# Editing an antibody Fv against a Hymenobacter helix-turn-helix protein

A glycine flanked by two leucines, where a helix gives way to a short loop, marks the site examined on this helix-turn-helix domain-containing protein from Hymenobacter. All structures and binding effects described here, however plausible, were computed rather than measured.

Target sequence: MPEIASEISKQRLRLGLTQQETADLSNVSVRLLRELEAGRANPGLRQLKKIADTLNLTLLLVPKTDEATGS

Starting Fv: VH: QVQLQQSGGGSVKPGGSLKLSCSASGFTDINYMMSWVRQTPEKRLEWVASMIREVLPLYPDTVKGRFTISRDTVKNIVYLQMSSLRSEDTAMYYCVRNGDFPTYWGQGTTVTVSS VL: DVLLTQTPLSLPVSLGEQASISCRSSQSLDEGDGDYYLEWYLQKPGQSPKLLIYKVSERASGVPDRFSGSGSGTDFTLKISRVEAEDLGIYYCFQRVGYTRTFGGGTKLEIK

Predicted complex (target, then binder):
């Protein structure tokens, strides 16, 4: 999930956290977080939610909009 | 715009205590890491504490057990409680909002520890 | 413990000349994500430090393009292509690895 990986990396860096700190706070392995941010992991939704909660991100399902200029 | 306004410095004797305050305005997101960084008279910079929300306080070994970072997320104030102060703690203390960009620094608060 | 060693400690330059500042770490700053948590700060006289460069080479908002950062592993460099009077002050490198955060000892950029 490149878009999710990018958003996680951006938010972690914005907050000033290292991957090790984020993984420990999320109770996930630092290897999982590194692979996720590199775009190589497909974590379960529960693991992704733990990371998102640490970073104060909300996971949402948003309906697609049609007629948006510039997709 | 983000502003960091500091207070609470001063002079104390070795073994004394001080509590520094940093009032933040211009943002409502409490998730930014807040940090304290000090600058010695020799112009060396040293990180001394960080915290995001109230979940993970971080300290270097030089101050661990003597300094405590805390936050009042309602008033948007960050504190540094310093105890067992030593002469080598003499420095200008800066409150810093961490992040990739921008990074914001307060105006600095002087702490002097001398006999 | 990660130590950052800056060289030189003092760097006299003429206005308009290039300046180059080195930061070496005691261990690799690569955490496995391909990016390094290495920043450069400038403290002008009488001011708080201000971020110039993050992620080794990315300029912070409002930083002129005469500032550039480079490096990898343990060796990092800040270059100023044409020094202006407003560039004078003390430059610090800074790292975040694991649970550590350390500054280099500083490099004072001054007029020759």
């Amino acid at each position: 999930m490149p878009e999710i990986a990018s958003e996680i990396s951006k938010q972690r860096l914005r907050l000033g956290l290292t991957q090790q700190e984020t993984a420990d706070l999320s109770n996930v392995s630092v290897r999982l977080l590194r692979e996720l941010e590199a775009g190589r992991a497909n974590p379960g939704l529960r693991q992704l939610k733990k990371i998102a909660d640490t970073l104060n991100l909300t996971l949402l399902l948003v309906p697609k909009t049609d007629e948006a200029t510039g997709s | 715009q983000v502003q960091l306004q500091q207070s609470g410095g001063g002079s104390v004797k070795p073994g004394g205590s001080l509590k520094l305050s940093c009032s933040a305005s211009g943002f409502t997101d409490i998730n930014y890491m807040m940090s304290w960084v000090r600058q010695t008279p020799e112009k060396r910079l040293e990180w001394v504490a960080s915290m995001i929300r109230e979940v993970l306080p971080l300290y270097p070994d030089t101050v661990k057990g003597r300094f405590t970072i805390s936050r009042d997320t309602v008033k948007n104030i960050v504190y540094l409680q310093m105890s067992s102060l030593r002469s080598e703690d003499t420095a200008m203390y800066y409150c810093v909002r961490n992040g990739d960009f921008p990074t914001y620094w307060g105006q600095g608060t002087t702490v002097t520890v001398s006999s | 413990d990660v130590l950052l060693t800056q060289t030189p400690l003092s760097l006299p330059v003429s206005l308009g000349e290039q300046a180059s500042i080195s930061c070496r770490s005691s261990q690799s700053l690569d955490e496995g994500d391909g990016d390094y948590y290495l920043e450069w700060y400038l403290q002008k006289p009488g001011q708080s430090p201000k971020l110039l460069i993050y992620k080794v080479s990315e300029r912070a908002s409002g930083v002129p393009d005469r500032f550039s950062g480079s490096g990898s592993g343990t060796d990092f460099t800040l270059k100023i292509s044409r020094v202006e009077a407003e560039d004078l002050g003390i430059y610090y490198c800074f790292q975040r690895v694991g649970y550590t955060r350390t500054f280099g000892g500083g490099t004072k950029l001054e007029i020759k």

Numbering is sequential along each chain. Binder residues are labelled VH or VL, and unlabelled residues belong to the target. Each round edited the incumbent, the best design so far, and was compared with it.

## Round 1: VH I52F and VL D33Y

VH I52, in CDR-H2, packed against L17, while VL D33, in CDR-L1, had no steady contact. The model output was greatly improved binding, and both edits were carried forward. VH F52 reached L15, L17 and L25. VL Y33 lay against R34, E35, A38 and R40 and hydrogen-bonded to E35. The rings probably covered more surface, though their contributions were not separated.

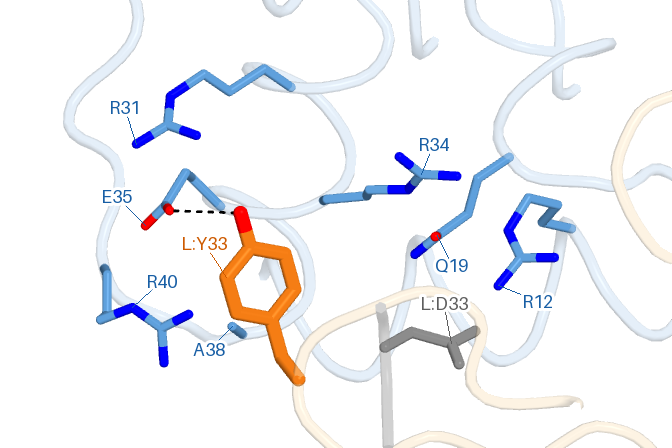
VL D33Y near R34, E35, A38 and R40, with the old side chain gray, the new one orange and target residues blue. Here and below, any dashes link polar atoms that lie close in one sampled model; a bond that most other predictions lack is treated as absent in the text.

## Round 2: VL Y37Q and VL R96K

VL Y37 (CDR-L1) rested on L13. VL R96 (CDR-L3) hydrogen-bonded to the L13 backbone and packed on G16 and T18. As a result of these edits, predicted affinity rose, and this design became the incumbent. VL Q37 kept the L13 contact and hydrogen-bonded to the L17 backbone, whereas VL K96 only grazed G16 and T18. Nearby, VL D35 gained a salt bridge with R12. The new polar pairings may have outweighed the arginine's lost contacts.

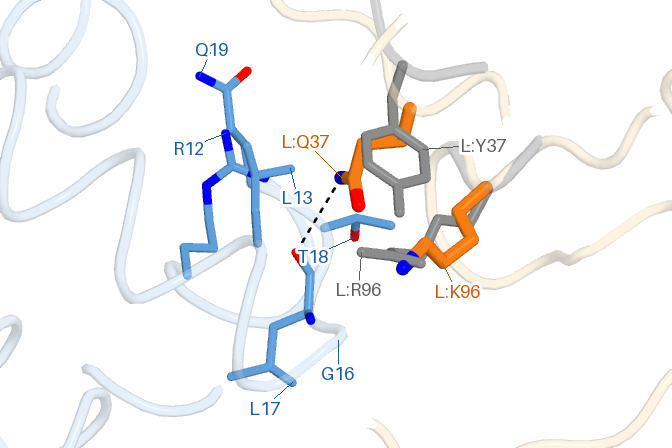
VL Y37Q and VL R96K with L13, G16, L17 and T18.

## Round 3: VH L58R and VH D100S

VH L58 (CDR-H2) packed against E21, and VH D100 (CDR-H3) formed a salt bridge with R14. These edits strongly disfavored binding in the model and were discarded. VH R58 merely brushed D24. VH S100 lay against L13, making a backbone-to-backbone hydrogen bond, while neighboring CDR-H3 contacts with L13, L15 and G16 disappeared. Losing the charge partner of R14 plausibly contributed.

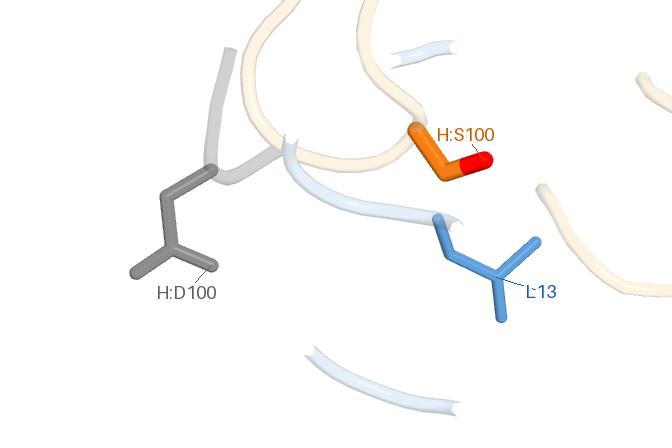
VH D100S beside L13, with the old binder superposed on the new pose.

## Round 4: VH N31Y and VL G98Y

VH N31 (CDR-H1) touched N56, and the backbone of VL G98 (CDR-L3) hydrogen-bonded to T18. The model indicated impaired binding, so the incumbent stood. Both interactions survived, and VL Y98 added packing on Q20. The contacts did not explain the decline.

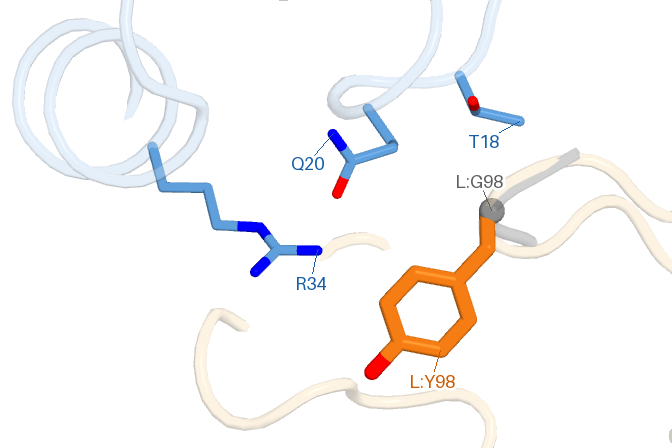
VL G98Y with T18, Q20 and R34.

## Round 5: VH G99D and VL G98D

VH G99 (CDR-H3) scarcely reached R14, while VL G98 held its backbone bond to T18. With aspartate at both positions, predicted affinity fell, and neither edit was kept. VH D99 remained marginal, although VL D98 preserved the T18 bond and gained a salt bridge with R34. Glycine permits backbone shapes that other residues resist, so loop strain may have outweighed that gain.

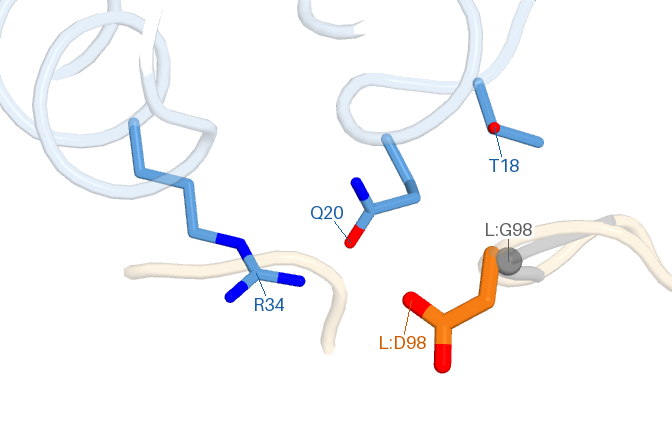
VL G98D with T18, Q20 and R34.

## Round 6: VH L56F and VL R101Y

VH L56 (CDR-H2) packed on E21 and L25. VL R101 (CDR-L3) hydrogen-bonded to the G16 backbone and formed a salt bridge with E21. The pair strongly disfavored modelled binding and was dropped. VH F56 extended to D24, but VH F52 lost L15. VL Y101 hydrogen-bonded to E21, without the charge pairing or the G16 bond. Losing that double attachment was a likely cost.

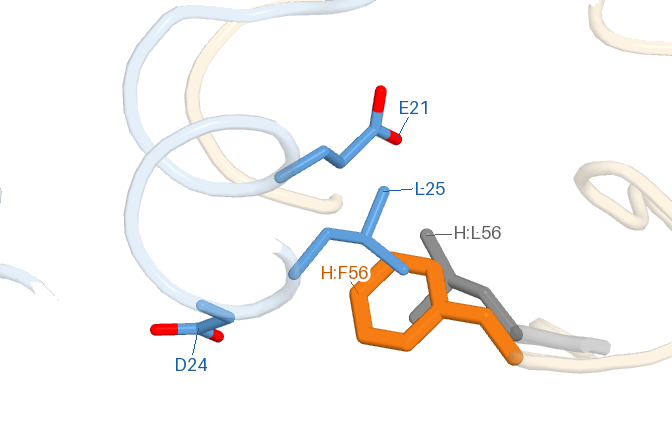
VH L56F with E21, D24 and L25.

## Round 7: VH Y32G and VH F52D

VH Y32 (CDR-H1) covered R14 and L15, and VH F52 contacted L15, L17, L25 and T54. The model output was severely impaired binding, and the incumbent was retained. VH G32 hardly met the target, VH D52 kept only L17, and neighboring contacts with D53, T54 and N56 were lost. Removing both rings and placing a charge against leucine probably undermined the hydrophobic packing.

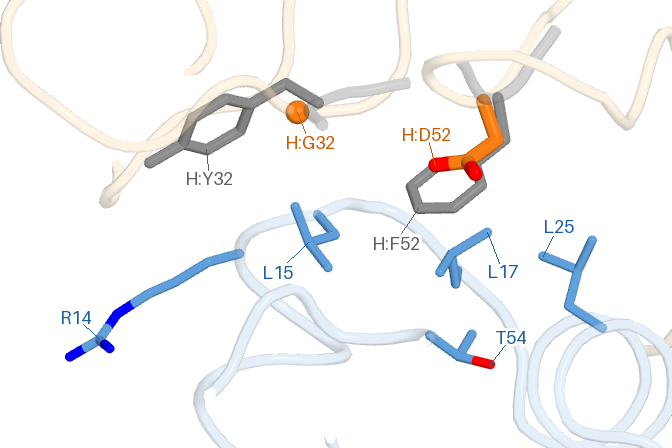
VH F52D and VH Y32G with R14, L15, L17, L25 and T54.

## Round 8: VH R53Q and VL R101Y

VH R53 (CDR-H2) hydrogen-bonded to the backbone of D53 and T54, while VL R101 linked G16 and E21. Following these edits, much predicted affinity was lost, and neither was adopted. VH Q53 made no stable contact, and VL Y101 again engaged only E21. Arginine's long reach and multiple hydrogen-bond donors may have mattered at either position.

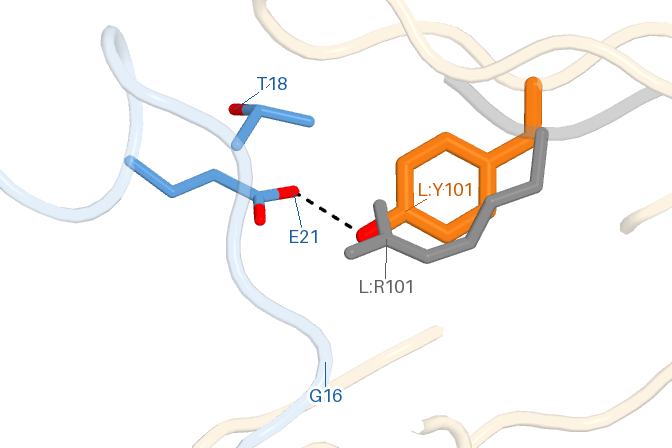
VL R101Y with G16, T18 and E21.

## Round 9: VH G99A and VL Y33L

VH G99 lay at the fringe of R14, and VL Y33 spanned R34, E35, A38 and R40. The edits disfavored computed binding and were set aside. VL L33 touched E37 and A38, with no bond to E35. VH A99 made only glancing contacts, while VH N98 lost L15 and G16 and VH D100 lost its salt bridge. As in round 5, replacing the glycine may have disturbed CDR-H3.

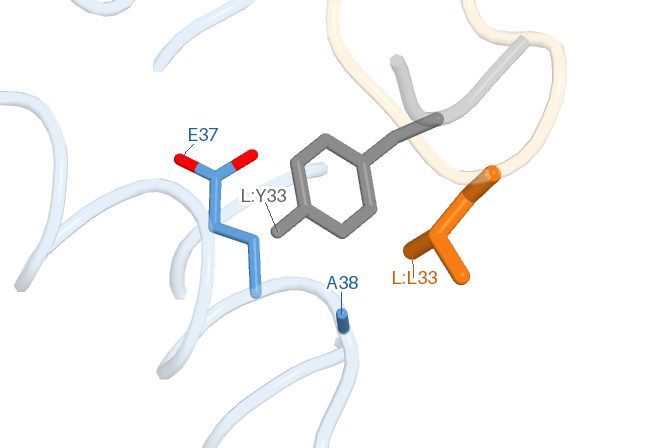
VL Y33L with E37 and A38, the old binder superposed on the new pose.

## Round 10: VH D100T and VL R101H

VH D100 was paired with R14, and VL R101 with E21 and the G16 backbone. The model indicated much weaker binding, leaving the incumbent in place. VH T100 moved onto L13, as serine had, with the same neighboring losses. VL H101 hydrogen-bonded to E21, and VL K96 picked up the G16 backbone. These bonds apparently could not replace the salt bridges.

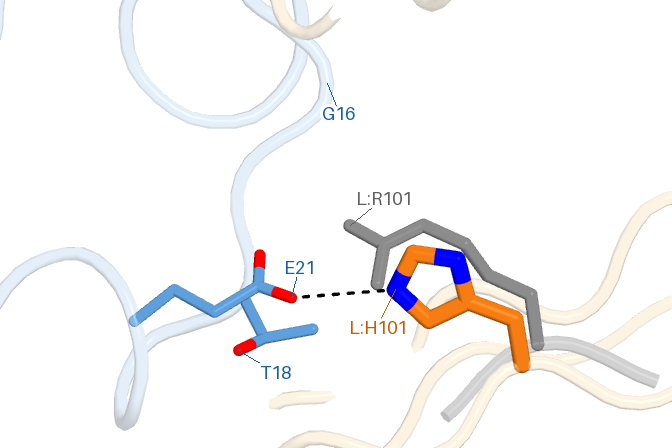
VL R101H with G16, T18 and E21.

## Round 11: VH N98D and VL Y33D

VH N98 (CDR-H3) packed on L15 and G16, and VL Y33 covered the patch around E35. Predicted affinity was essentially neither gained nor lost, and the incumbent stayed. VH D98 retained G16 alone, VL D33 barely reached the target, and VL Q37 exchanged its L17 bond for one with R12. The tyrosine may therefore have been dispensable, unless VH N98D offset its removal.

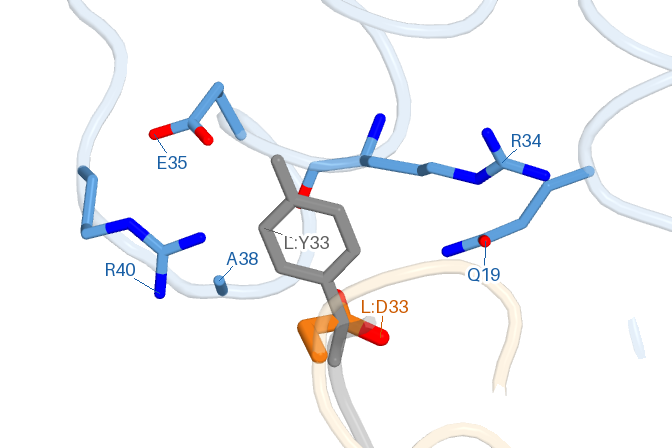
VL Y33D with R34, E35, A38 and R40.

## Round 12: VH L56Y and VL R101V

VH L56 sat against E21 and L25, and VL R101 joined E21 to the G16 backbone. In the model these edits strongly disfavored binding, and both were rejected. VH Y56 added a hydrogen bond to D24, but VL V101 had no lasting contact. As in round 6, VH F52 lost L15 and VH R53 lost its packing on T54, suggesting that a ring at VH position 56 might displace its neighbors.

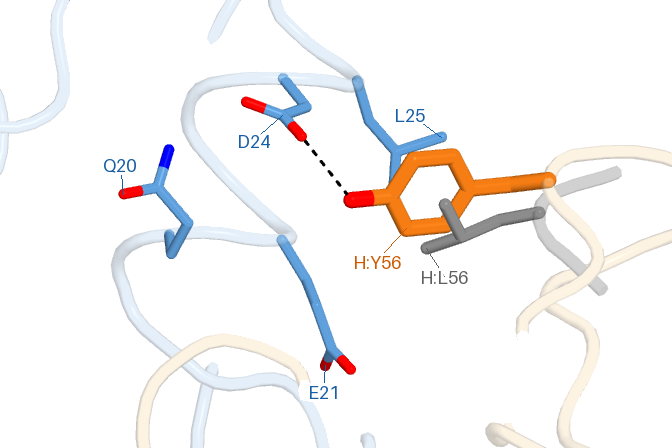
VH L56Y with E21, D24 and L25.

## Round 13: VH N31R and VL R101I

VH N31 rested against N56, while VL R101 engaged G16 and E21. The model output was greatly impaired binding, and the incumbent was unchanged. The variant could not be placed with confidence, so its contacts were unknown. Isoleucine could not have supplied the arginine's polar bonds, but VH N31R may also have contributed.

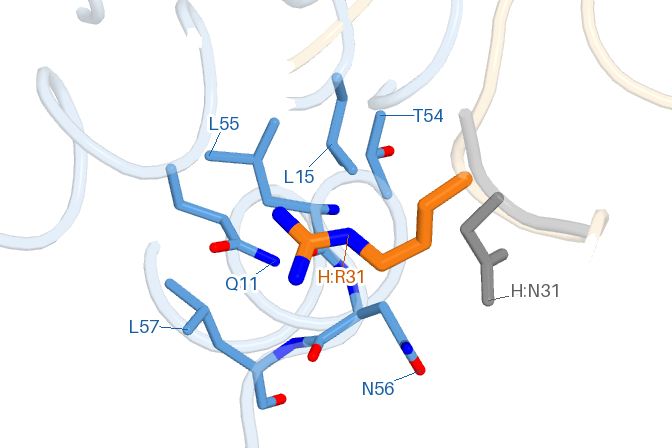
VH N31R near L15, T54 and N56, with the variant superposed on the earlier design's pose.

## Round 14: VL Y33I and VL R101S

VL Y33 packed around E35 and hydrogen-bonded to it, and VL R101 held G16 and E21. With these edits, predicted affinity declined, and neither was carried forward. VL I33 only skimmed R34, and VL S101 had no steady partner, although VL K96 bonded to the G16 backbone. Given round 11, the missing arginine seemed the likelier cause.

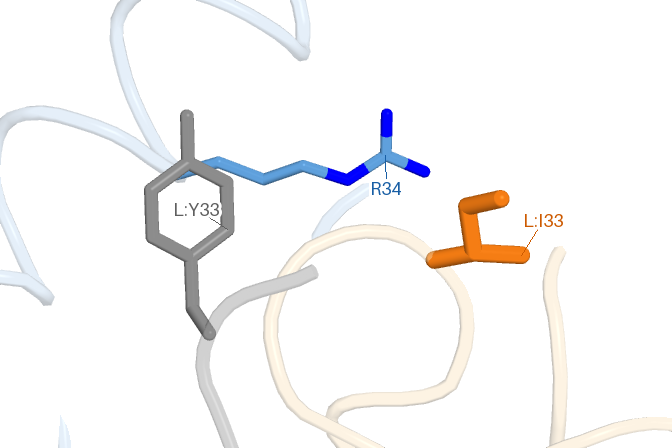
VL Y33I beside R34, with the old binder superposed on the new pose.

## Round 15: VH L58V and VL Q37H

VH L58 contacted E21, while VL Q37 packed on L13 and hydrogen-bonded to the L17 backbone. The pair disfavored predicted binding and was not retained. The shorter VH V58 scarcely reached E21, and VL H37 kept L13 but lost the L17 bond. Either loss, or the accompanying loosening of CDR-H3 from L13, L15 and G16, could have been responsible.

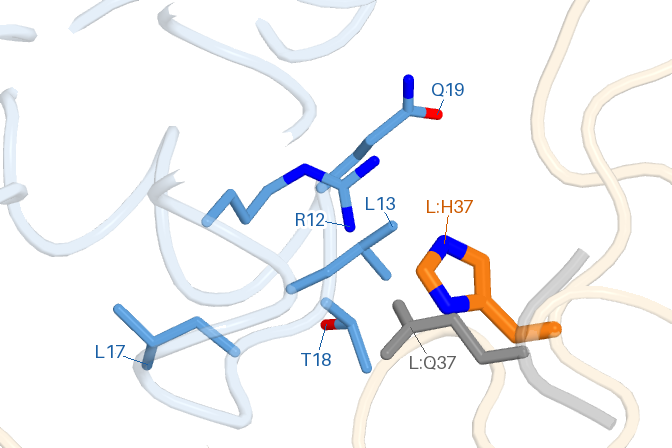
VL Q37H with R12, L13, L17 and T18.

## The final design and what the target wants

The best design came from round 2 and carried VH I52F, VL D33Y, VL Y37Q and VL R96K. Its interface was modelled with confidence, and it was predicted to bind far better than the starting Fv.

Final Fv: VH: QVQLQQSGGGSVKPGGSLKLSCSASGFTDINYMMSWVRQTPEKRLEWVASMFREVLPLYPDTVKGRFTISRDTVKNIVYLQMSSLRSEDTAMYYCVRNGDFPTYWGQGTTVTVSS VL: DVLLTQTPLSLPVSLGEQASISCRSSQSLDEGYGDYQLEWYLQKPGQSPKLLIYKVSERASGVPDRFSGSGSGTDFTLKISRVEAEDLGIYYCFQKVGYTRTFGGGTKLEIK

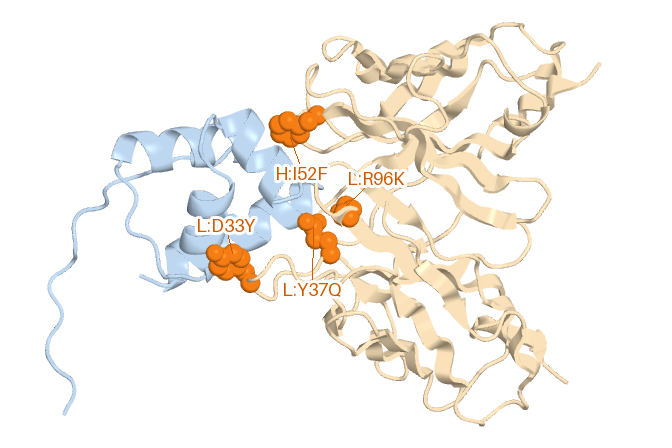
The final complex, with the target pale blue, the binder pale orange and side chains that differ from the start as orange spheres.

Because edits came in pairs, preferences at single positions remained inferences. The predictions favored aromatic cover for the target's leucines, with VH F52 over L15, L17 and L25 and VH Y32 over R14 and L15. They also favored hydrogen bonds to the backbone around G16, supplied by VH M33, VL Q37 and VL R101, and to the backbone of D53 and T54, supplied by VH R53.

Charged target residues were best met by opposite charges: VL R101 at E21 and VH D100 at R14, with VL D35 at R12 and VL E31 at R34. VL Y99 added polar contacts with Q20 and D24, while the case for tyrosine at VL position 33 was less certain.

The predictions argued against replacing the glycines at VH 99 and VL 98 or the leucines at VH 56 and VH 58, and against placing an acid on the leucine patch. Most consistently, they disfavored every variant that gave up VL R101, whose side chain held both the G16 backbone and E21.